The starting design is a nanobody modelled against a MerR family transcriptional regulator from Dermacoccaceae. It sits with its framework face against a short loop between two strands of the target, while CDR3 runs along one of those strands and reaches toward a helix. All structures here are computed, and designs are judged better or worse by prediction, with no affinity measured.

Target sequence: MSGIQHRTIADVVPVFGVSTKTIRNYIKQGIIPQPPVVTYGLRDVSVFPDDYIEESKRRLRERRNGTDGDG

Starting nanobody: QVQLQESGGGLVQAGGSLRLSCAASGSTPSISKMGWYRQAPGKEREFVAGIDRRGTPDYADSVKGRFTISRDNDTVYLQMNSLKPEDTAVYYCAASIRRRGVPPETTIYWGQGTQVTVSS

Modelled complex:
């Protein structure tokens, strides 16, 4: 699988600052979106690109604040 | 649970052809994709070709135009043409099950492998 630059769920733990279990719960509860799936050979792998991460952070910020009012 | 049985390996001269077959048994309705990986001595196992239940094939760049994958129910075939010495490897049949989860996960089942040797 050389040359692949997609983040997996483990790779985004430091980005979200929460455990993989919490990330899975956020996805299951619809708090953040389902991640896109890419195929490598016969494997389907959920990946976390920058635009997914930015949208997920936006949703988490809005949930915490109730509105986009930090500014 | 899936069991895979490969056949069709052997020794062939460069430029020649071989056809591999693999039959699946067990929990075969759960299989989403079938295909082939290979492993040469001192290298990592690498994807060669795969095919889904709709018959949509996928190939590694190194084999495009030379190898053709096909599927008849739970049997998968790999026609290998224009073989090169660098195609020498143990070829493993593989079957995948896509488990529904959050996020979804794939489980791969492996055959025992069949040796393909391409002499110059």
């Amino acid at each position: 699988m050389s040359g692949i630059q997609h983040r997996t769920i483990a790779d985004v733990v430091p980005v979200f600052g929460v455990s993989t279990k919490t990330i899975r719960n956020y996805i299951k509860q619809g708090i953040i979106p389902q991640p896109p799936v890419v195929t490598y050979g016969l494997r389907d792998v959920s990946v976390f690109p920058d635009d997914y991460i930015e949208e997920s952070k936006r949703r988490l910020r809005e949930r915490r604040n109730g509105t986009d009012g930090d500014g | 649970q899936v069991q895979l049985q490969e056949s069709g390996g052997g020794l062939v001269q460069a430029g020649g052809s071989l056809r591999l077959s693999c039959a699946a048994s067990g929990s075969t309705p759960s299989i989403s994709k079938m295909g082939w990986y290979r492993q040469a001595p001192g290298k990592e196992r690498e994807f060669v070709a795969g095919i889904d239940r709709r018959g949509t094939p996928d190939y590694a760049d190194s084999v495009k135009g030379r190898f053709t994958i096909s599927r008849d129910n739970d049997t998968v075939y790999l026609q290998m043409n224009s073989l090169k010495p660098e195609d020498t490897a143990v070829y493993y049949c593989a079957a995948s099950i896509r488990r529904r989860g959050v996020p979804p996960e794939t489980t791969i089942y492996w055959g025992q492998g069949t040796q393909v040797t391409v002499s110059s």

Numbering runs sequentially along each chain, without an antibody scheme. The target's loop residue L42 is surrounded by binder residues K33, Y37, F47, S96 and I108, and both Y37 and S96 hydrogen-bond to its backbone. In CDR3, T106 bonds to the backbone of target D44, R98 forms a salt bridge with that aspartate, and V102 and P103 lean on the helix bearing R24, I27 and K28. Each mutant is made from the best design so far, called the reference, and mutations always refer to the binder.

In the V102I, T106D mutant, predicted binding is about as strong as in the reference. The isoleucine keeps contact with target I27 but loses K28. D106 retains the hydrogen bond to the backbone of target D44 and adds main-chain bonds along the strand, but it also puts two negative charges side by side. These gains and costs may cancel.

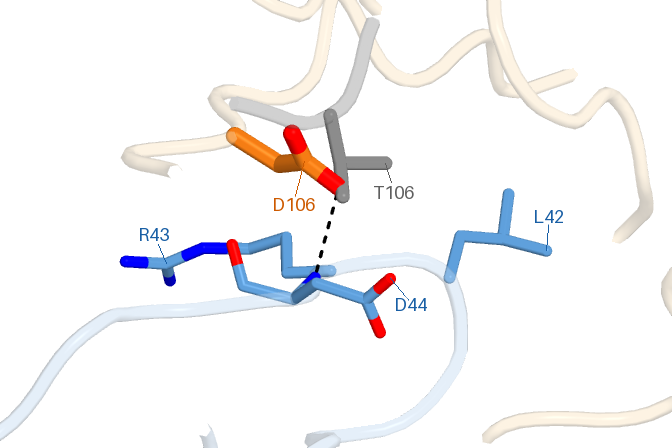
T106D near target L42, R43 and D44, with the old side chain gray, the new one orange and target residues blue. These views use one predicted model apiece and draw its polar contacts as dashes; the discussion ignores those that don't recur across predictions.

Given K33I, G50A, V102Y and P103N, the binder is predicted to bind worse. In the reference, K33 rests against target L42 with G50 at its fringe, V102 meets the helix, and P103 lies among target I9, R24, P35 and S46. The mutant cannot be placed reliably, so its contacts are unknown and no single mutation can be blamed.

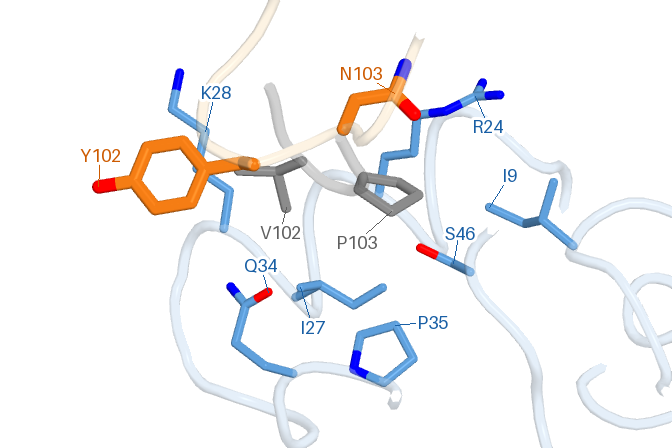
P103N and V102Y with target I9, R24, I27, K28, P35 and S46.

Under V102N, P103L, P104Y and I108F, predicted affinity goes down. Two prolines that restrain CDR3 are lost, and an aromatic ring replaces the isoleucine lying against target L42 and R43. Crowding or a changed loop shape could be responsible, but the mutant's placement is too uncertain to tell.

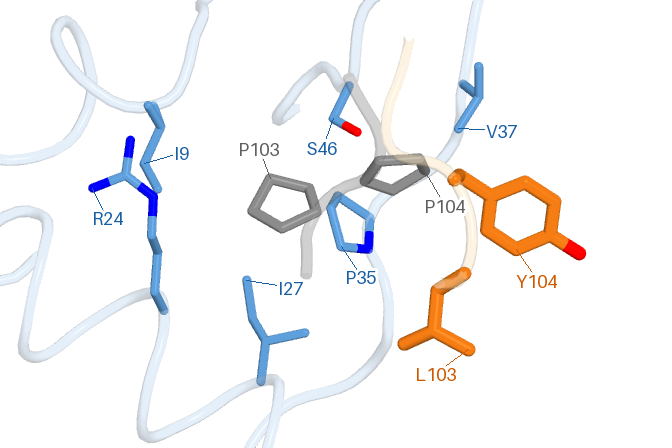
P103L and P104Y laid onto the reference pose, with target R24, I27, P35, V37 and S46.

With V102T and I108M, binding is expected to stay level with the reference. Threonine is shaped much like valine and still meets target I27 and K28. Methionine, flexible and nonpolar, covers target L42 and R43 as isoleucine does. Both positions seem to allow some latitude.

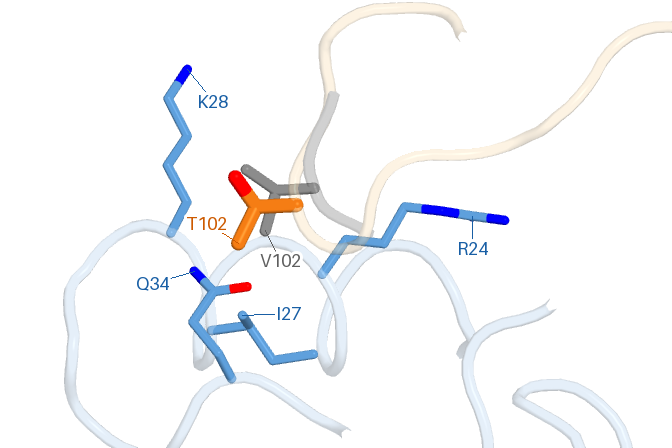
V102T beside target R24, I27, K28 and Q34.

The V102D, I108L mutant is predicted to hold the target about as firmly as the reference. D102 keeps the contacts with target I27 and K28 and adds a hydrogen bond to Q34. L108 preserves the contacts with target L42 and R43, while binder S96 loses its bond to the L42 backbone. Position 102 apparently need not be hydrophobic.

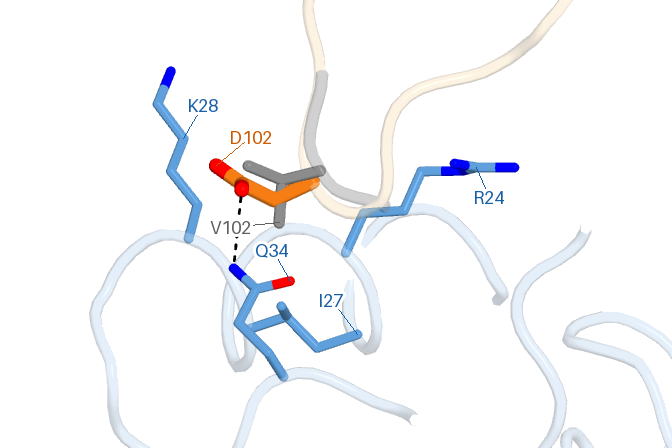
V102D with target I27, K28 and Q34.

If the binder carries T28I, R54D, I97V and R100P, it is expected to bind much as before. None of these positions makes lasting contact with the target before or after mutation, which plausibly explains why even a charge reversal passes unnoticed.

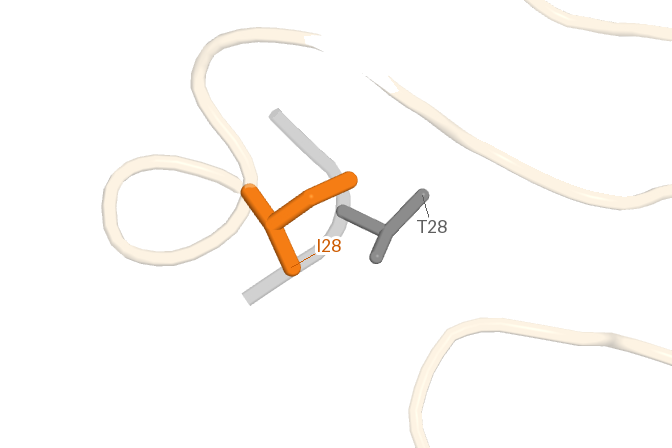
T28I, with no target residue near enough to draw.

Under K33R, G35A, P104E and T106P, computed affinity drops steeply. Binder K33 and G35 border target L42, and P104 only grazes target V37 and S46. No dependable model of the mutant emerges, but proline at 106 is a reasonable suspect. It lacks both threonine's hydroxyl and a backbone NH, so it cannot donate a hydrogen bond to the backbone of target D44.

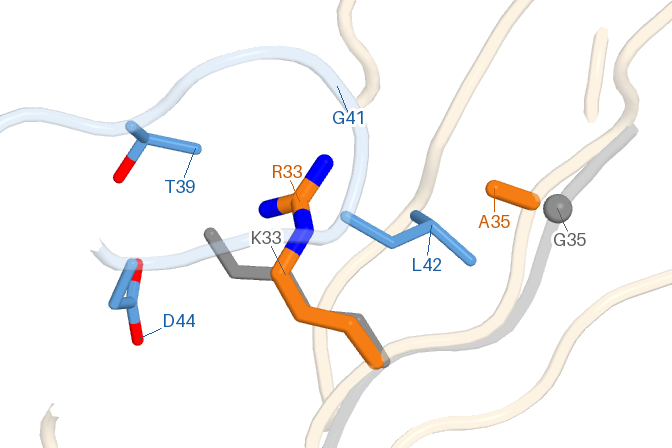
K33R and G35A laid onto the reference pose, near target T39, G41, L42 and D44.

For S96E, P104L and I108Y, binding is expected to decrease. The small serine at 96 bonds to the backbone of target L42, and I108 lies against the same residue. A charged glutamate and a bulky tyrosine may fit poorly around that leucine, although the mutant's own contacts are unresolved.

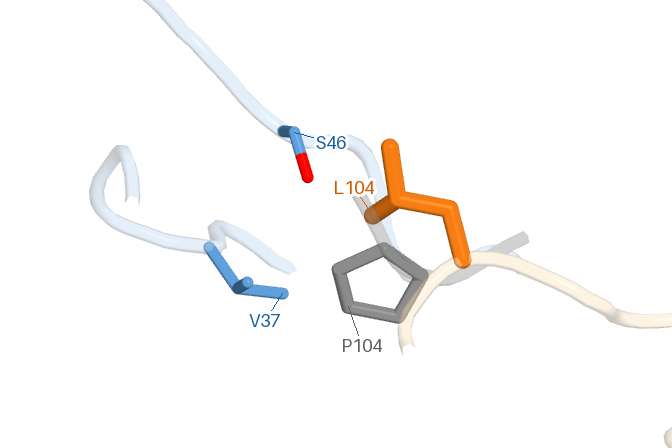
P104L laid onto the reference pose, next to target V37 and S46.

In the K33N, A95R mutant, the modelled interaction is weaker than in the reference. Asparagine shortens the side chain resting on target L42, and arginine brings bulk and charge to a position that only brushes it. Either could disturb the leucine's surroundings, but there is no trustworthy pose to check.

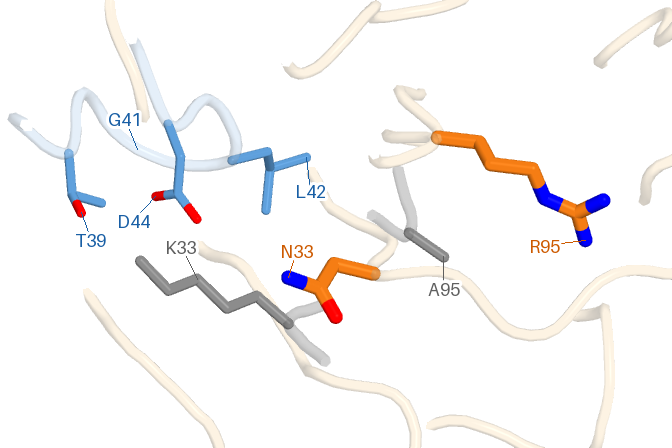
K33N and A95R with target T39, G41, L42 and D44.

Given A94V, P104A and T106F, the binder is predicted to bind less well. A94 and P104 are marginal contacts in the reference, whereas T106 hydrogen-bonds to the backbone of target D44. Phenylalanine's side chain cannot make such a bond, which offers a possible cause, though the mutant's binding mode is uncertain.

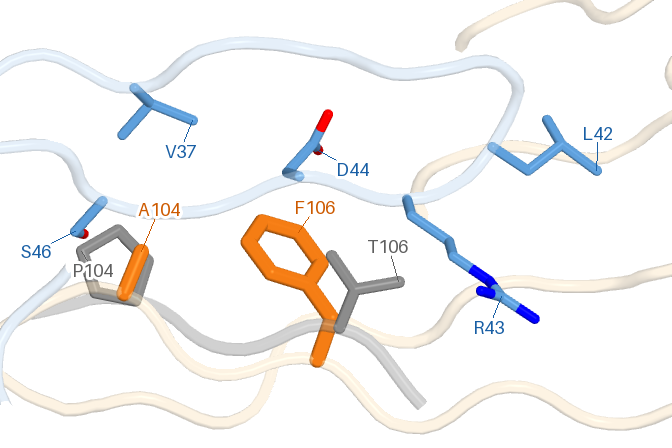
T106F and P104A near target V37, R43, D44 and S46.

Under K33I, M34A, R98H and T106R, predicted affinity falls sharply. The mutations remove the arginine paired with target D44, alter K33 and M34 near target L42, and put a long positive side chain beside target R43. With so much changed and no credible placement, the causes cannot be separated.

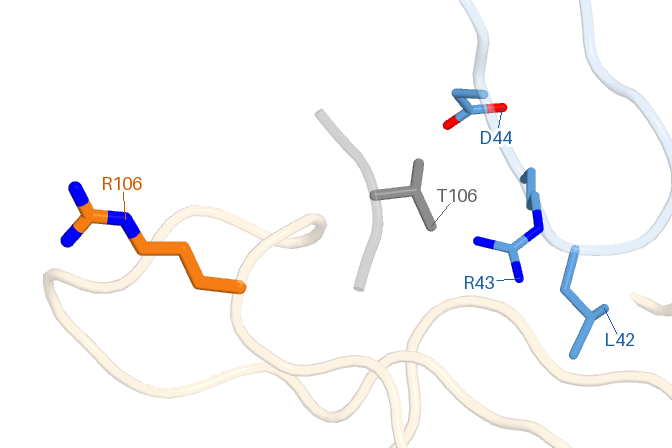
T106R laid onto the reference pose, beside target L42, R43 and D44.

With V102G, P103G and P104K, binding is expected to increase relative to the reference. The side-chain contacts of V102 and P103 largely disappear, and G102 instead makes a backbone-to-backbone hydrogen bond with target R24. K104 lies against target V37, and binder E105 gains contact with target V45. There are apparent costs, since binder R98 loses its salt bridge to target D44 and binder R99 comes close to the like-charged R24. Glycine allows backbone angles that proline and valine resist, so the loop may be settling into a better fit. All three mutations carry forward into the new reference.

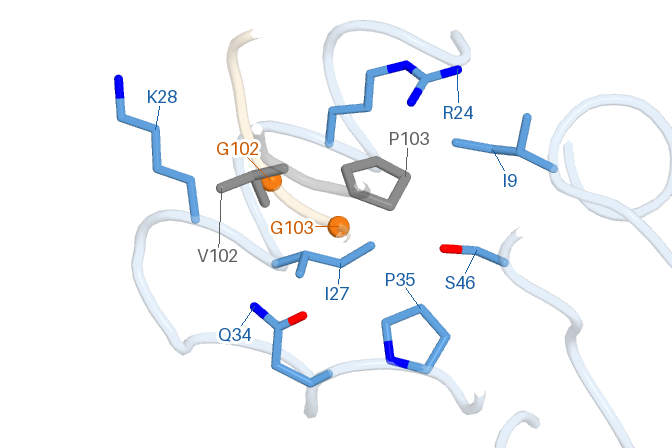
P103G and V102G with target R24, I27, K28, Q34 and S46.

The K33R, G102A, G103S, T106R mutant is predicted to bind far more weakly than this reference. It adds side chains to both glycines and replaces the threonine that bonds to the backbone of target D44. Its pose is unsettled, so lost flexibility is only one candidate, especially as K33R and T106R have each appeared in a poorly performing mutant already.

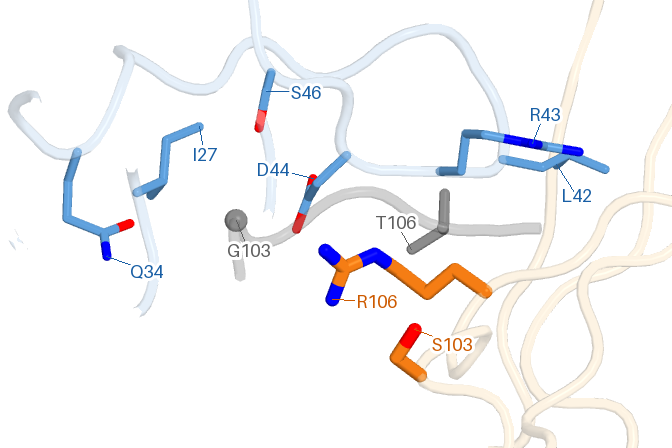
T106R and G103S with target I27, Q34, R43, D44 and S46.

If the binder takes G35Y, K104N and E105Q, it is expected to bind much worse. In the reference, E105 forms a salt bridge with target R24 and a hydrogen bond with S46, and glutamine removes the charge needed for that bridge. Asparagine shortens the side chain touching target V37, while tyrosine at 35 adds a large ring near target L42. Any of these could matter, and the model does not resolve the mutant's contacts.

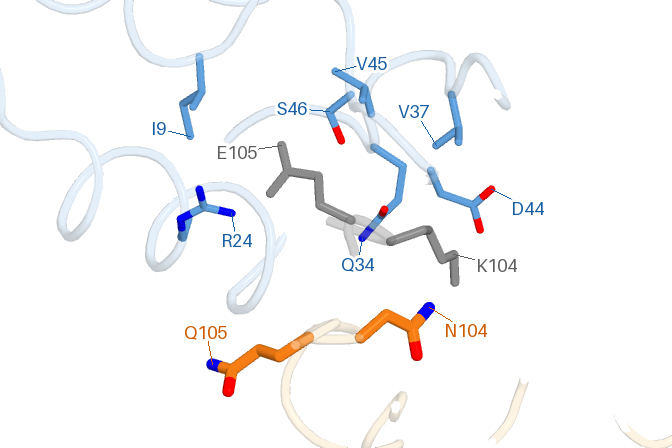
E105Q and K104N laid onto the reference pose, with target R24, V37, V45 and S46.

Under K33R, R99Q, G102V and K104Y, computed affinity declines. Glutamine at 99 should relieve repulsion from target R24, but any benefit seems to be outweighed. Valine may hinder the backbone bond that G102 makes with R24, and positions 33 and 104 change too. Without a reliable complex, these remain conjectures.

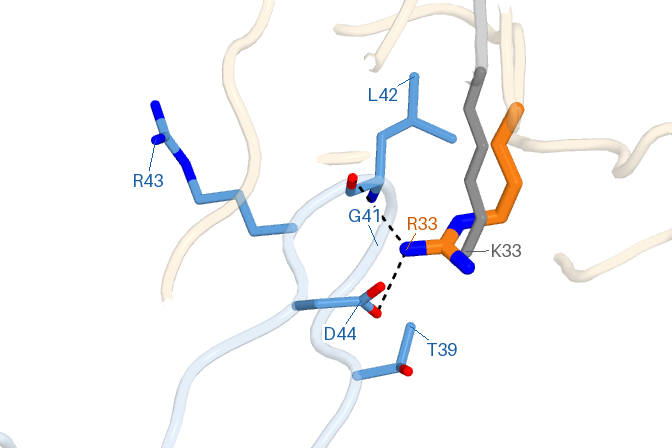
K33R near target T39, G41, L42, R43 and D44.

For D58R and E105D, binding is expected to increase greatly. D58 in CDR2 has no consistent contact, whereas the longer arginine reaches the backbone of target G41 and hydrogen-bonds to it. D105 keeps glutamate's salt bridge with target R24, its contact with V45 and its hydrogen bond to S46. Binder G102 also gains a further bond to R24. The shorter acid may draw CDR3 closer while arginine secures the target's loop, but neither is tested alone. This mutant becomes the reference.

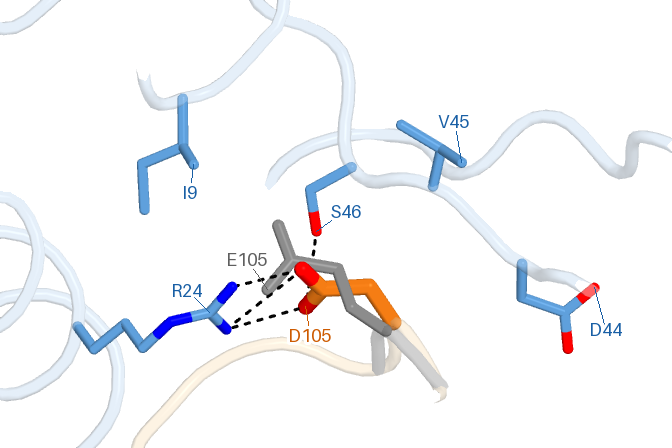
E105D with target R24, D44, V45 and S46.

In the G50K, T107D mutant, predicted binding is about as strong as in the reference. K50 lies along target L42, which glycine hardly reaches, and hydrogen-bonds to the backbone of G41. Position 107 stays clear of the target. The added contacts bring no evident gain, perhaps because binder R58 already engages G41, and neither mutation is kept.

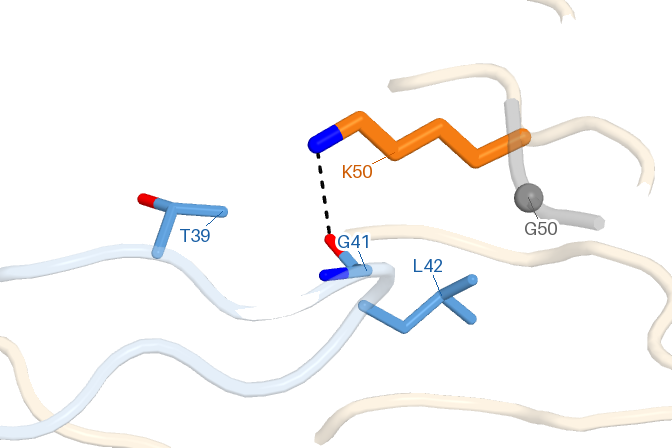
G50K beside target T39, G41 and L42.

Given I97V, R99I, R100P and I108L, the binder is predicted to bind better. Isoleucine at 99 replaces a positive charge near target R24 with a nonpolar side chain that rests against it. V97 makes no sustained contact and P100 only skims R24. L108 keeps the contacts with target L42 and R43, while binder S96 disengages from L42. R99I is the most plausible contributor, since the other three appeared in neutral mutants, though on an earlier background. All four pass into the reference.

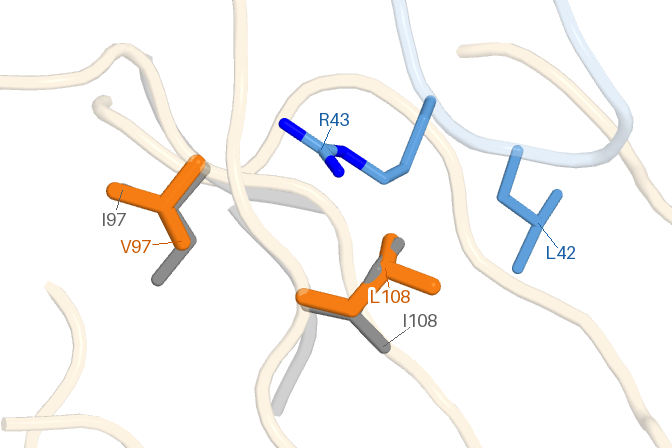
I108L and I97V with target L42 and R43.

Under K33W, P100K and K104T, predicted affinity goes down steeply. By this stage binder K33 forms a salt bridge with target D44, which tryptophan cannot maintain. Lysine at 100 returns a positive charge to the vicinity of target R24, and position 104 has only glancing contacts to lose. The electrostatic changes could explain the drop, but the mutant has no convincing placement to confirm it.

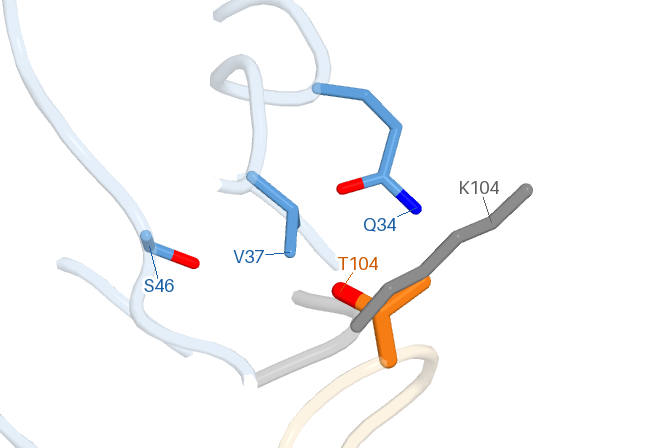
K104T laid onto the reference pose, near target Q34, V37 and S46.

The best design overall is therefore the last reference, carrying D58R, I97V, R99I, R100P, V102G, P103G, P104K, E105D and I108L. Its interface is modelled with confidence, and it is predicted to bind far better than the start.

Final nanobody: QVQLQESGGGLVQAGGSLRLSCAASGSTPSISKMGWYRQAPGKEREFVAGIDRRGTPRYADSVKGRFTISRDNDTVYLQMNSLKPEDTAVYYCAASVRIPGGGKDTTLYWGQGTQVTVSS

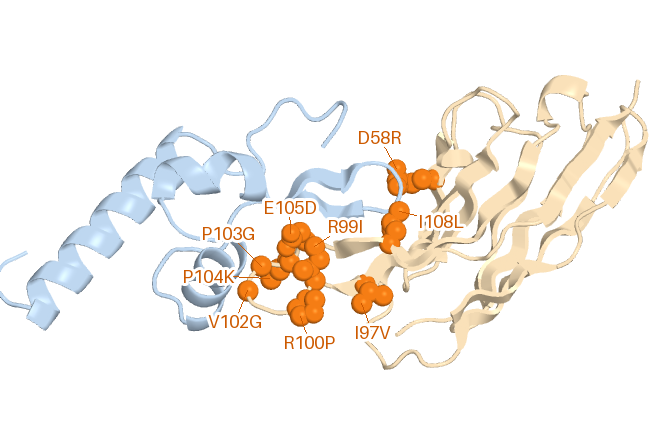
The whole final complex, with the target pale blue, the binder pale orange and side chains that differ from the start as orange spheres.

The predictions favor a binder that encloses target L42 and hydrogen-bonds to the backbone around it. Binder Y37, F47 and an aliphatic residue at 108 supply the nonpolar surface, R58 reaches the backbone of target G41, and a small polar residue at 106 follows the strand at target R43 and D44. Lysine at 33 pairs with D44, and every mutant replacing it fares worse, though always alongside other mutations.

Around target R24, the predictions favor a nonpolar residue at binder position 99, glycines at 102 and 103 that may let the main chain approach, and an acid at 105, aspartate in the best design, which also engages target V45 and S46. With the caution that these mutations come in groups, the changes to avoid are aromatic rings at 108, proline or large side chains at 106, added bulk at 35, loss of the charge at 105, and positive charge beside target R24.